# Substitutions in a minibinder against bacterial calpastatin

The target was bacterial calpastatin, possibly a single domain of it.

Target sequence: MRPGGARLRAGYDGIIMTASFDLDRFVAAQAQIYNTALGEIRRGAKRSHWMWFIFPQIAGLGSSEMARRYAIASLDEARAYLAHPVLGARLRDCVAALQDLTGTSAEAVFGGIDALKLRSFLTLFVEAGGGGLFTAALDRWFGGEADAATLARLGPR

Starting binder: MLTEAQRFAIGMEAFKRLWAAYYRRKRANGGRDPGFTWADIGRIANREERRLKREAEARNRRRRRRRRR

Folding the sequences together gives this model.
């Protein structure tokens, strides 16, 4: 059994149903930096480099080794991320912390490069069915404007 | 060939150079957000990563030649 991975099931019908995603890479990456990242969000000033691990984006947007390693490959992986008992809870806590901020902008909190990444992240997770918290964050921080580059990578819906 | 550690270090350096380019443009824009797009990010990061990879590969080739001699 792999509690940190994608949904793993012994098949009741003799079929092993696997949606095997290496979500443990996110659990491992976050082990040392999650509390720092959440604290920086709550203070409204990102000061260290954690965007790839906390607010991941769809594959194909970033080209660095870090961007490629921590890219989400598909909507199915984003859905598995949301369902993950540790990662899903952390993601919601981080987005809720964004919603608690007042009197600021994404550029002010994250800088322009990471504000763009935040918009891409929110777009992906709205599409993955993250729900009202993610839609509200996209509305508040970006006027509800989805990231066209993310939508293009996801293809027709 | 590049090791995994070399690829990681190159990625981090290219990322730092991307942010340096962003802040140079922000200063040139009166301190206002210069509005980097995904195209800007890709262009700058890819250029820096390619250059750094070539330099690292050249160093690896020189090391292998010296050890063979």
């Amino acid at each position: 059994m792999r509690p940190g991975g994608a949904r793993l099931r012994a098949g009741y019908d003799g079929i092993i149903m696997t949606a095997s995603f290496d979500l443990d890479r996110f659990v491992a990456a976050q082990a040392q930096i999650y509390n720092t990242a959440l604290g920086e969000i709550r203070r409204g000033a990102k000061r260290s480099h954690w965007m790839w691990f906390i607010f991941p984006q769809i594959a194909g947007l970033g080209s660095s080794e870090m961007a490629r390693r921590y890219a989400i490959a598909s909507l199915d992986e984003a859905r598995a991320y949301l369902a993950h008992p540790v990662l899903g809870a952390r993601l919601r806590d981080c987005v809720a912390a964004l919603q608690d901020l007042t009197g600021t902008s994404a550029e002010a909190v994250f800088g322009g490069i990471d504000a763009l990444k935040l918009r891409s992240f929110l777009t992906l997770f709205v599409e993955a069915g993250g729900g009202g918290l993610f839609t509200a964050a996209l509305d508040r921080w970006f006027g509800g404007e989805a990231d066209a580059a993310t939508l293009a990578r996801l293809g027709p819906r | 060939m590049l090791t995994e550690a070399q690829r990681f270090a190159i990625g981090m350096e290219a990322f730092k150079r991307l942010w340096a380019a962003y802040y140079r443009r922000k200063r040139a824009n009166g301190g206002r957000d210069p509005g980097f797009t995904w195209a800007d990010i890709g262009r700058i990061a890819n250029r820096e990563e390619r250059r750094l990879k070539r330099e690292a590969e050249a160093r690896n080739r020189r090391r292998r030649r010296r050890r063979r001699r």

All structures and effects here came from computational prediction, and real binding may differ.

## K16F/A45E

Lys16, in the binder's first helix, had no steady contact, while Ala45, in its second, grazed the target's Ser63. This mutant was predicted to bind much better and became the running best. Phe16 brushed the target's His49, and Glu45 reached both Ser63 and Ser64. Such light contacts hardly explained the gain, and neither substitution could be credited alone.

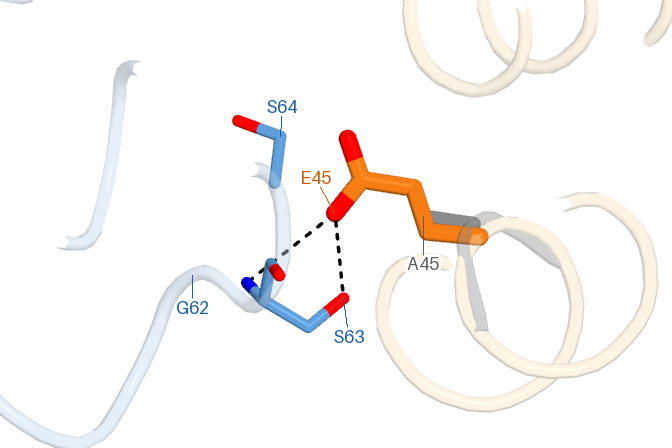
A45E near target Gly62, Ser63 and Ser64, with the old side chain gray, the new one orange and target residues blue. The close-ups each come from a single predicted structure, whose polar contacts are dashed; the text follows the consensus of the predictions, so the two can differ.

## R7I/E49A

Arg7, in the first helix, lightly touched the target's Glu65, as did Glu49 in the second, which also grazed Ser63 and Arg68. The modelled interaction got far weaker, and both substitutions were dropped. No reliable pose emerged. Perhaps this charged patch needed long, polar partners.

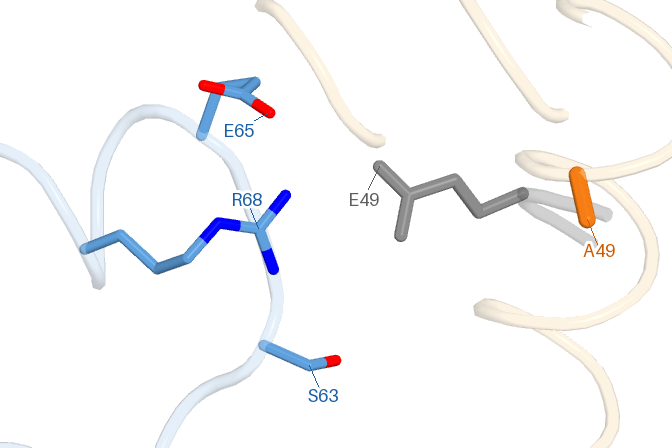
E49A, overlaid on the earlier pose, with target Ser63, Glu65 and Arg68.

## L18A/Y22E/E49N

Leu18 and Tyr22, a helical turn apart, both leaned on the target's Ile113. Tyr22 also lay against Gly112 and hydrogen-bonded to its backbone and to Glu107, while the binder's Glu49 made only glancing contacts. Predicted binding was much worse, so nothing was kept. The binder could not be placed with confidence, plausibly because Ile113 lost hydrophobic cover and a new acid faced Glu107.

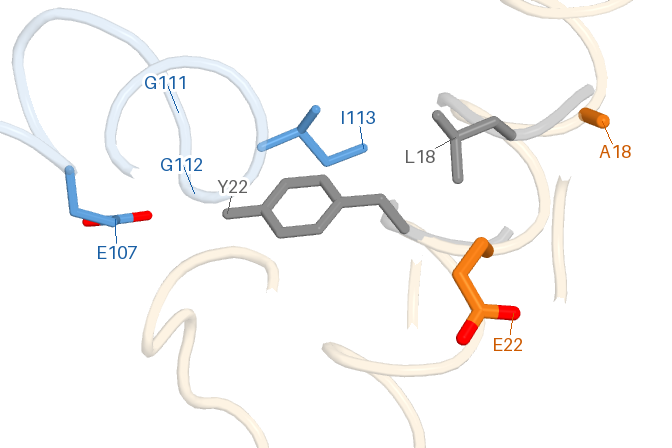
Y22E and L18A, overlaid on the earlier pose, with target Glu107, Gly111, Gly112 and Ile113.

## F8P/E45A

Phe8, early in the first helix, rested on the target's Met66, and Glu45 skimmed Ser63 and Ser64. The pair was rejected after a steep fall in predicted binding. The pose was uncertain. Proline lacks the backbone NH that a helix needs, so it may have distorted the helix besides removing an aromatic contact.

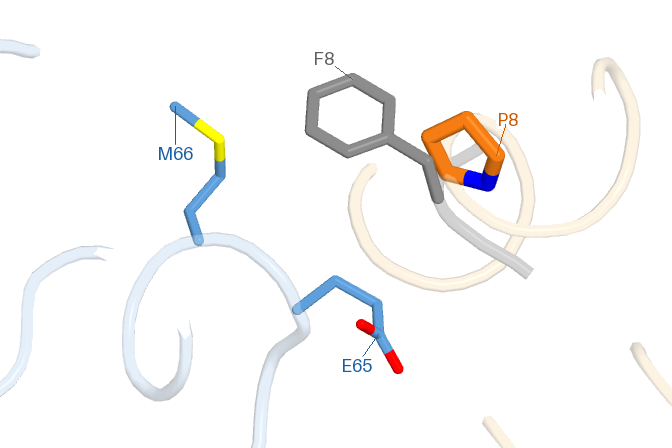
F8P, overlaid on the earlier pose, with target Glu65 and Met66.

## G11L/E45A

Gly11, in the first helix, had no lasting contact, and Glu45 sat lightly against the target's Ser63 and Ser64. This mutant was expected to bind far worse and was discarded. It had no dependable pose. Leucine may have crowded a tight space, though the loss of Glu45 was another candidate.

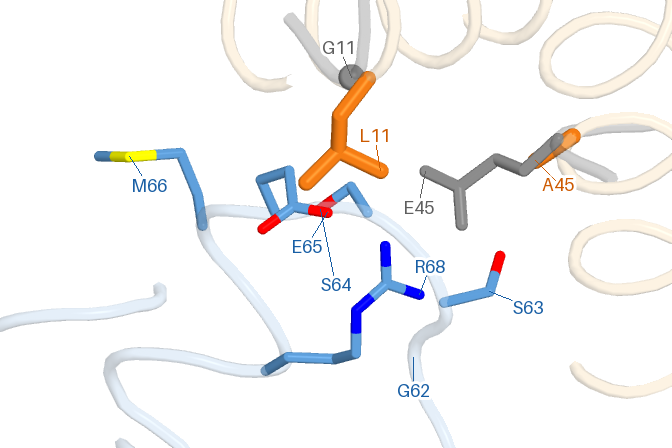
E45A and G11L, overlaid on the earlier pose, with target Gly62 through Met66 and Arg68.

## F16L/Y22W

Phe16 grazed the target's His49, while Tyr22 covered Gly112 and Ile113 and hydrogen-bonded to Glu107 and the Gly112 backbone. The modelled interaction weakened sharply, leaving the running best unchanged. No convincing arrangement was found. Tryptophan is bulkier than tyrosine and lacks its hydroxyl, so it may have fitted poorly, but F16L could also have contributed.

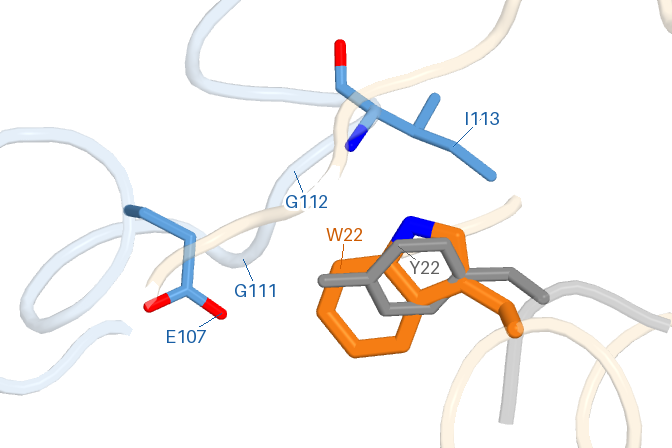
Y22W, overlaid on the earlier pose, with target Glu107, Gly111, Gly112 and Ile113.

## F15W/D33E/E49D

Phe15, midway along the first helix, lay against the target's His49 and Trp52. Asp33, in the binder's loop, touched Glu107, and Glu49 brushed Ser63, Glu65 and Arg68. The mutant was predicted to bind worse and was not kept. Trp15 and Glu33 retained their partners, but the shorter Asp49 lost steady contact. The binder's Trp19 also left His49, and its Tyr22 and Lys26 lost their bonds to Glu107, suggesting that the larger ring had nudged the helix.

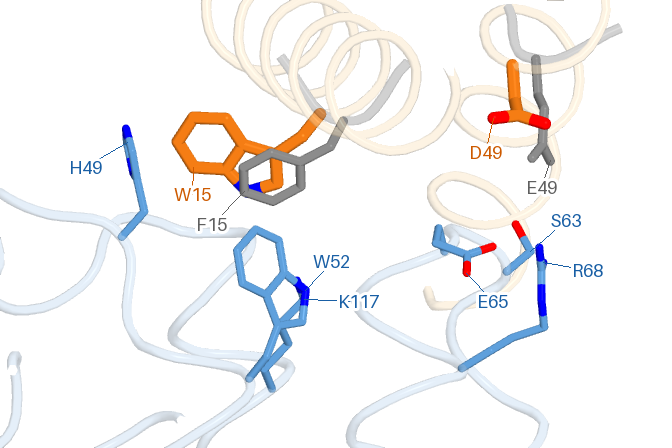
F15W and E49D with target His49, Trp52, Ser63, Glu65, Arg68 and Lys117.

## F16Y/W38F

Phe16 just reached the target's His49. Trp38, in the second helix, nestled among Leu61, Leu116, Lys117 and Ser120, hydrogen-bonding to Ser120 and Asp147. Predicted binding dropped heavily, and the running best stood. Tyr16 still grazed His49, and Phe38 kept the packing partners but not the hydrogen bonds. The missing indole NH was a plausible cause, although the added hydroxyl at binder position 16 could not be excluded.

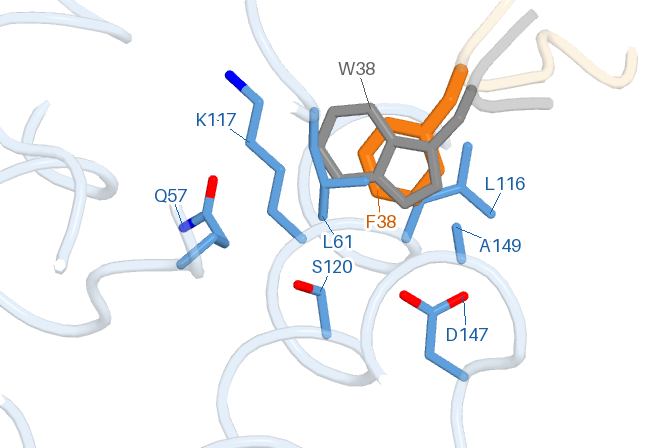
W38F with target Gln57, Leu61, Leu116, Lys117, Ser120, Asp147 and Ala149.

## E4D/W19Y/G42N

In the first helix, Glu4 had no steady partner, and Trp19 spanned the target's His49, Gly111, Ile113 and Asp114. Gly42, in the second, scarcely met Ser63. The modelled interaction got stronger, and all three substitutions entered the running best.

Asp4 formed a salt bridge with the target's Arg69, while Tyr19 kept only His49. Asn42 settled against Gly62 and Ser63, hydrogen-bonding to the Leu61 and Ser63 backbone and the Ser63 side chain. The binder's Trp38 gained Gly62, though its Tyr22 lost the bond to Glu107. An amide suits exposed loop backbone, making Asn42 an appealing but untested explanation.

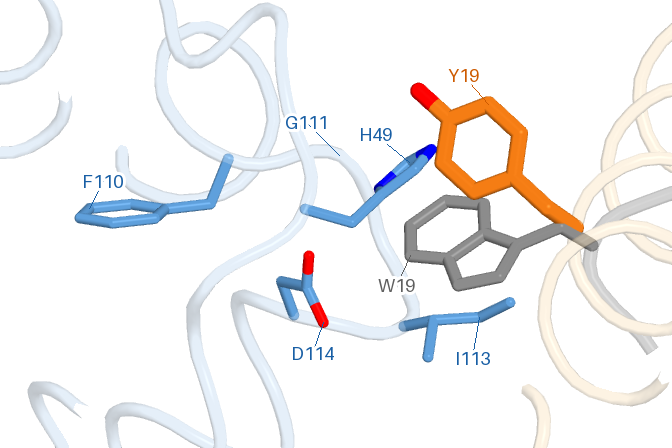
W19Y with target His49, Phe110, Gly111, Ile113 and Asp114.

## F16Y/K26R/E45L

Phe16 now rested on the target's His49, Lys26 formed a salt bridge with Glu107 from late in the first helix, and Glu45 lay against Ser64. The mutant was set aside because it was predicted to bind much worse. Each replacement kept its partner, although the binder's Met12 moved from the target's Met66 to His49. The contacts did not explain so large a loss, though leucine may have suited the polar loop poorly.

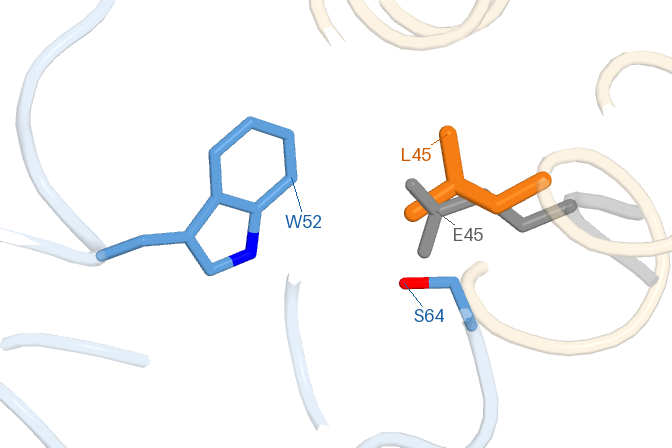
E45L with target Trp52 and Ser64.

## R7N/Y22M

Arg7 lay along the target's Glu65, close to the like-charged Arg69, and Tyr22 covered Gly112 and Ile113. The modelled interaction got weaker, and neither substitution stayed. Asn7 only skimmed Glu65 and Arg69, while Met22 held Ile113 but lost Gly112. A flat ring probably covered the glycine better than a flexible chain did.

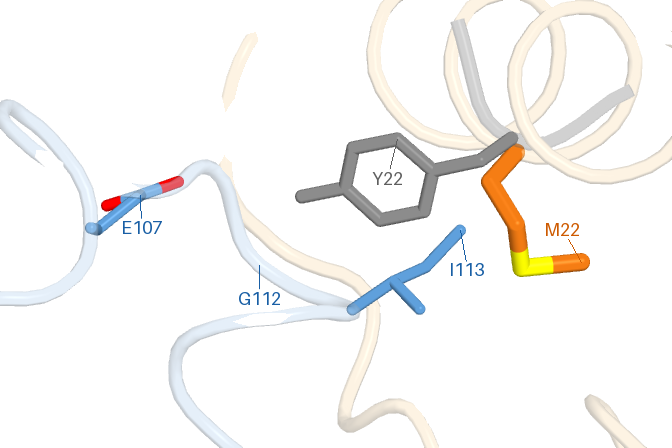
Y22M with target Glu107, Gly112 and Ile113.

## M12P/K26E

Met12, in the first helix, sat against the target's Trp52 and Met66, while Lys26 paired with Glu107. Binding was predicted to be far worse, so the running best remained. Neither new residue held a contact, and the pose shifted: the binder's Phe8 and Phe15 lost their partners as its Ile41 met the target's Leu116 and Lys117. A helix-breaking proline and a charge reversal facing Glu107 were both likely liabilities.

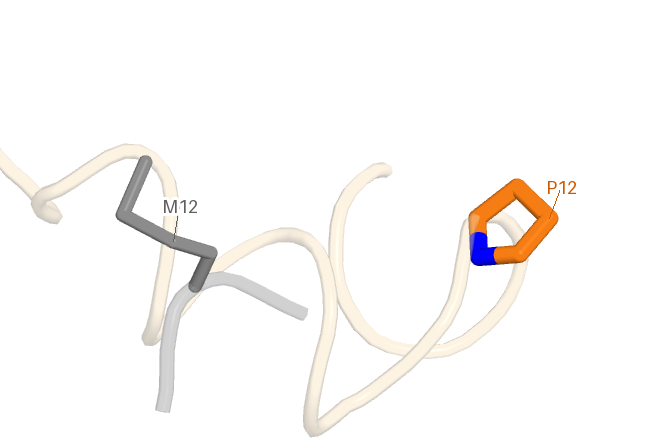
M12P, with the old binder overlaid on the new pose and no target residue near enough to draw.

## R7A/E45R

Arg7 touched the target's Glu65 near Arg69, and Glu45 leaned on Ser64. A large loss in predicted binding ruled this pair out. No trustworthy pose remained. Alanine probably could not reach Glu65, and arginine may have been too long or unfavorably charged for the loop.

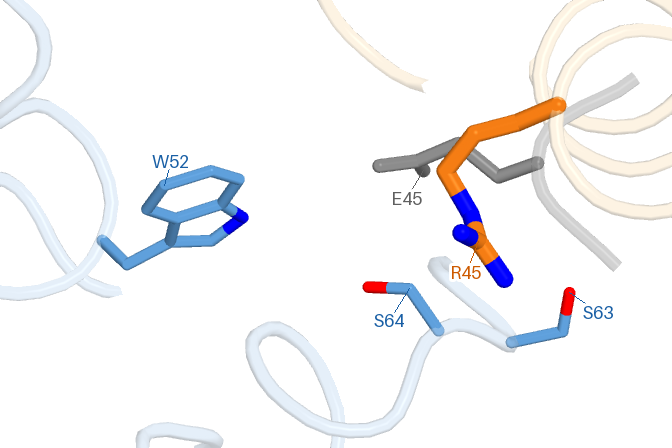
E45R with target Trp52, Ser63 and Ser64.

## W38F/N46H

Trp38 contacted the target's Gln57, Leu61, Gly62, Leu116 and Lys117 and hydrogen-bonded to Ser120. Asn46, further along the second helix, hydrogen-bonded to Ser63. The modelled interaction became much weaker, and the mutant was dropped. Phe38 touched only Leu61, Leu116 and Ser120, His46 merely grazed Ser63, and the binder's Asn42 lost a bond to that serine. A less filled pocket and a disturbed polar network probably both mattered.

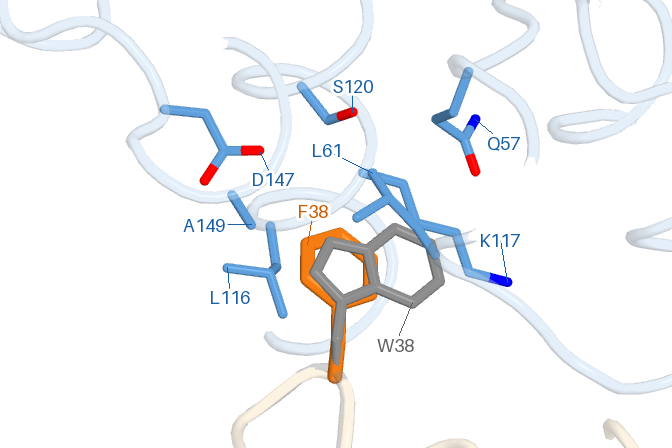
W38F with target Gln57, Leu61, Leu116, Lys117, Ser120, Asp147 and Ala149.

## Y19M/E45Q

Tyr19 rested against the target's His49, and Glu45 against Ser64. This combination was predicted to bind far worse and was not carried forward. Met19 only brushed Ile113, whereas Gln45 kept Ser64. The lost ring may have been responsible, but so may the lost charge, since every mutant that replaced Glu45 had fared badly.

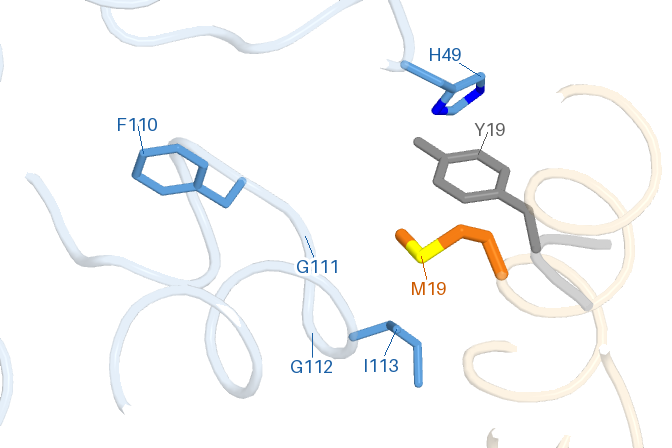
Y19M with target His49 and Phe110 through Ile113.

## K26N/N46S

Lys26 made its salt bridge with the target's Glu107, and Asn46 hydrogen-bonded to Ser63. Predicted binding worsened, so both original residues stayed. Ser46 preserved the hydrogen bond, but Asn26 found no steady partner, and the binder's Tyr19 traded His49 for the Asp114 backbone. Losing the salt bridge seemed the simplest explanation.

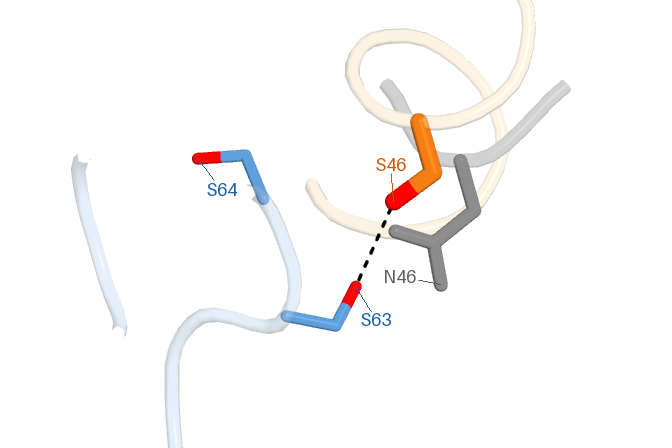
N46S with target Ser63 and Ser64.

## L18Y/Y19W

Leu18 lay against the target's Ile113, and neighboring Tyr19 against His49. The modelled interaction was far weaker, and the running best held. The mutant lacked a credible pose. Since Trp19 had been accommodated earlier, crowding from Tyr18, alone or beside the tryptophan, seemed likely.

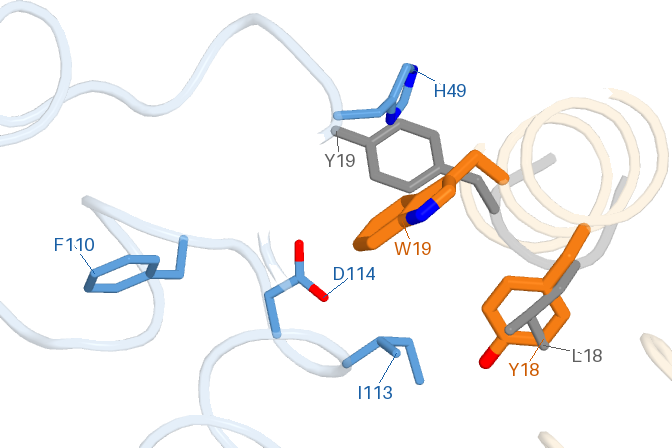
Y19W and L18Y with target His49, Phe110, Ile113 and Asp114.

## M12A/F15Q

Met12 contacted the target's Trp52 and Met66, and Phe15 contacted His49 and Trp52. This mutant was predicted to bind better and became the running best. Ala12 touched His49, while Gln15 kept the old ring's partners and added a hydrogen bond to His49.

The binder's Phe16 and Tyr19 left His49, but its Arg7 gained a salt bridge with Glu65, and its Tyr23 and Asn46 bonded to the backbone of Gly112 and Ser64, respectively. Slimmer side chains may have let the helix settle differently, though neither substitution was tested alone.

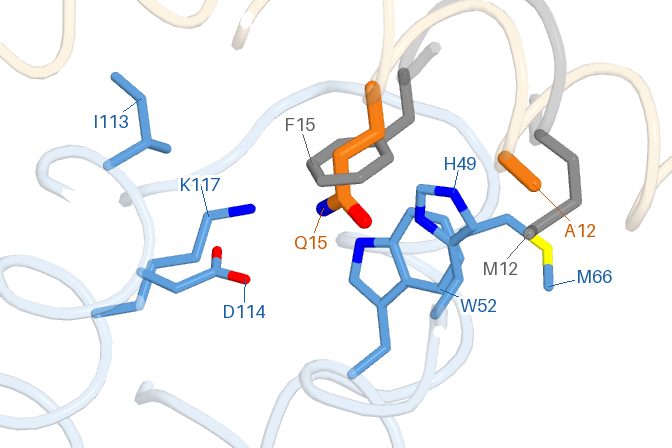
F15Q and M12A with target His49, Trp52, Met66, Ile113, Asp114 and Lys117.

## The overall best design

The best design carried E4D/M12A/F15Q/K16F/W19Y/G42N/A45E. It had a confidently modelled interface and was predicted to bind far better than the starting binder.

Final sequence: MLTDAQRFAIGAEAQFRLYAAYYRRKRANGGRDPGFTWADINRIENREERRLKREAEARNRRRRRRRRR

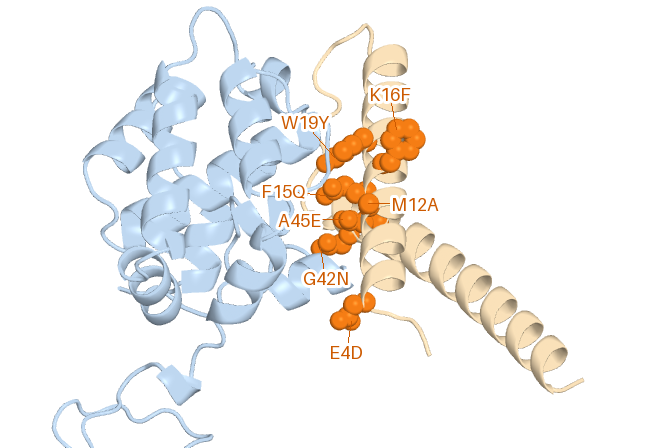
The final complex, with the target pale blue, the binder pale orange and side chains that differ from the start as orange spheres.

## What the predictions favored

Because substitutions always came in groups, these preferences were inferences. The predictions favored hydrophobic anchors: binder Trp38 in the pocket formed by the target's Leu61, Leu116 and Lys117, and Phe8 against Trp52, Phe53 and Met66. The binder's Leu18, Tyr22, Phe36 and Ile41 surrounded the target's Ile113, with Tyr19 alongside, hydrogen-bonding to Lys46 and Asp114.

Near the target's His49, a small residue at binder position 12 and an amide at 15 did well together. Phe16 was worth keeping despite having no final contact. The target's Leu61 to Ser64 loop suited polar partners, namely Asn42, Glu45 and Asn46. At the edges, the binder's Lys26 paired with Glu107, and its Arg7 and Lys53 with Glu65, whose backbone bonded to Glu49.

The predictions argued against prolines in the first helix, added bulk at binder positions 11, 15, 18 and 22, a smaller ring at 38, shorter side chains at 7 and 49, and giving up either the positive charge at 26 or the glutamate at 45.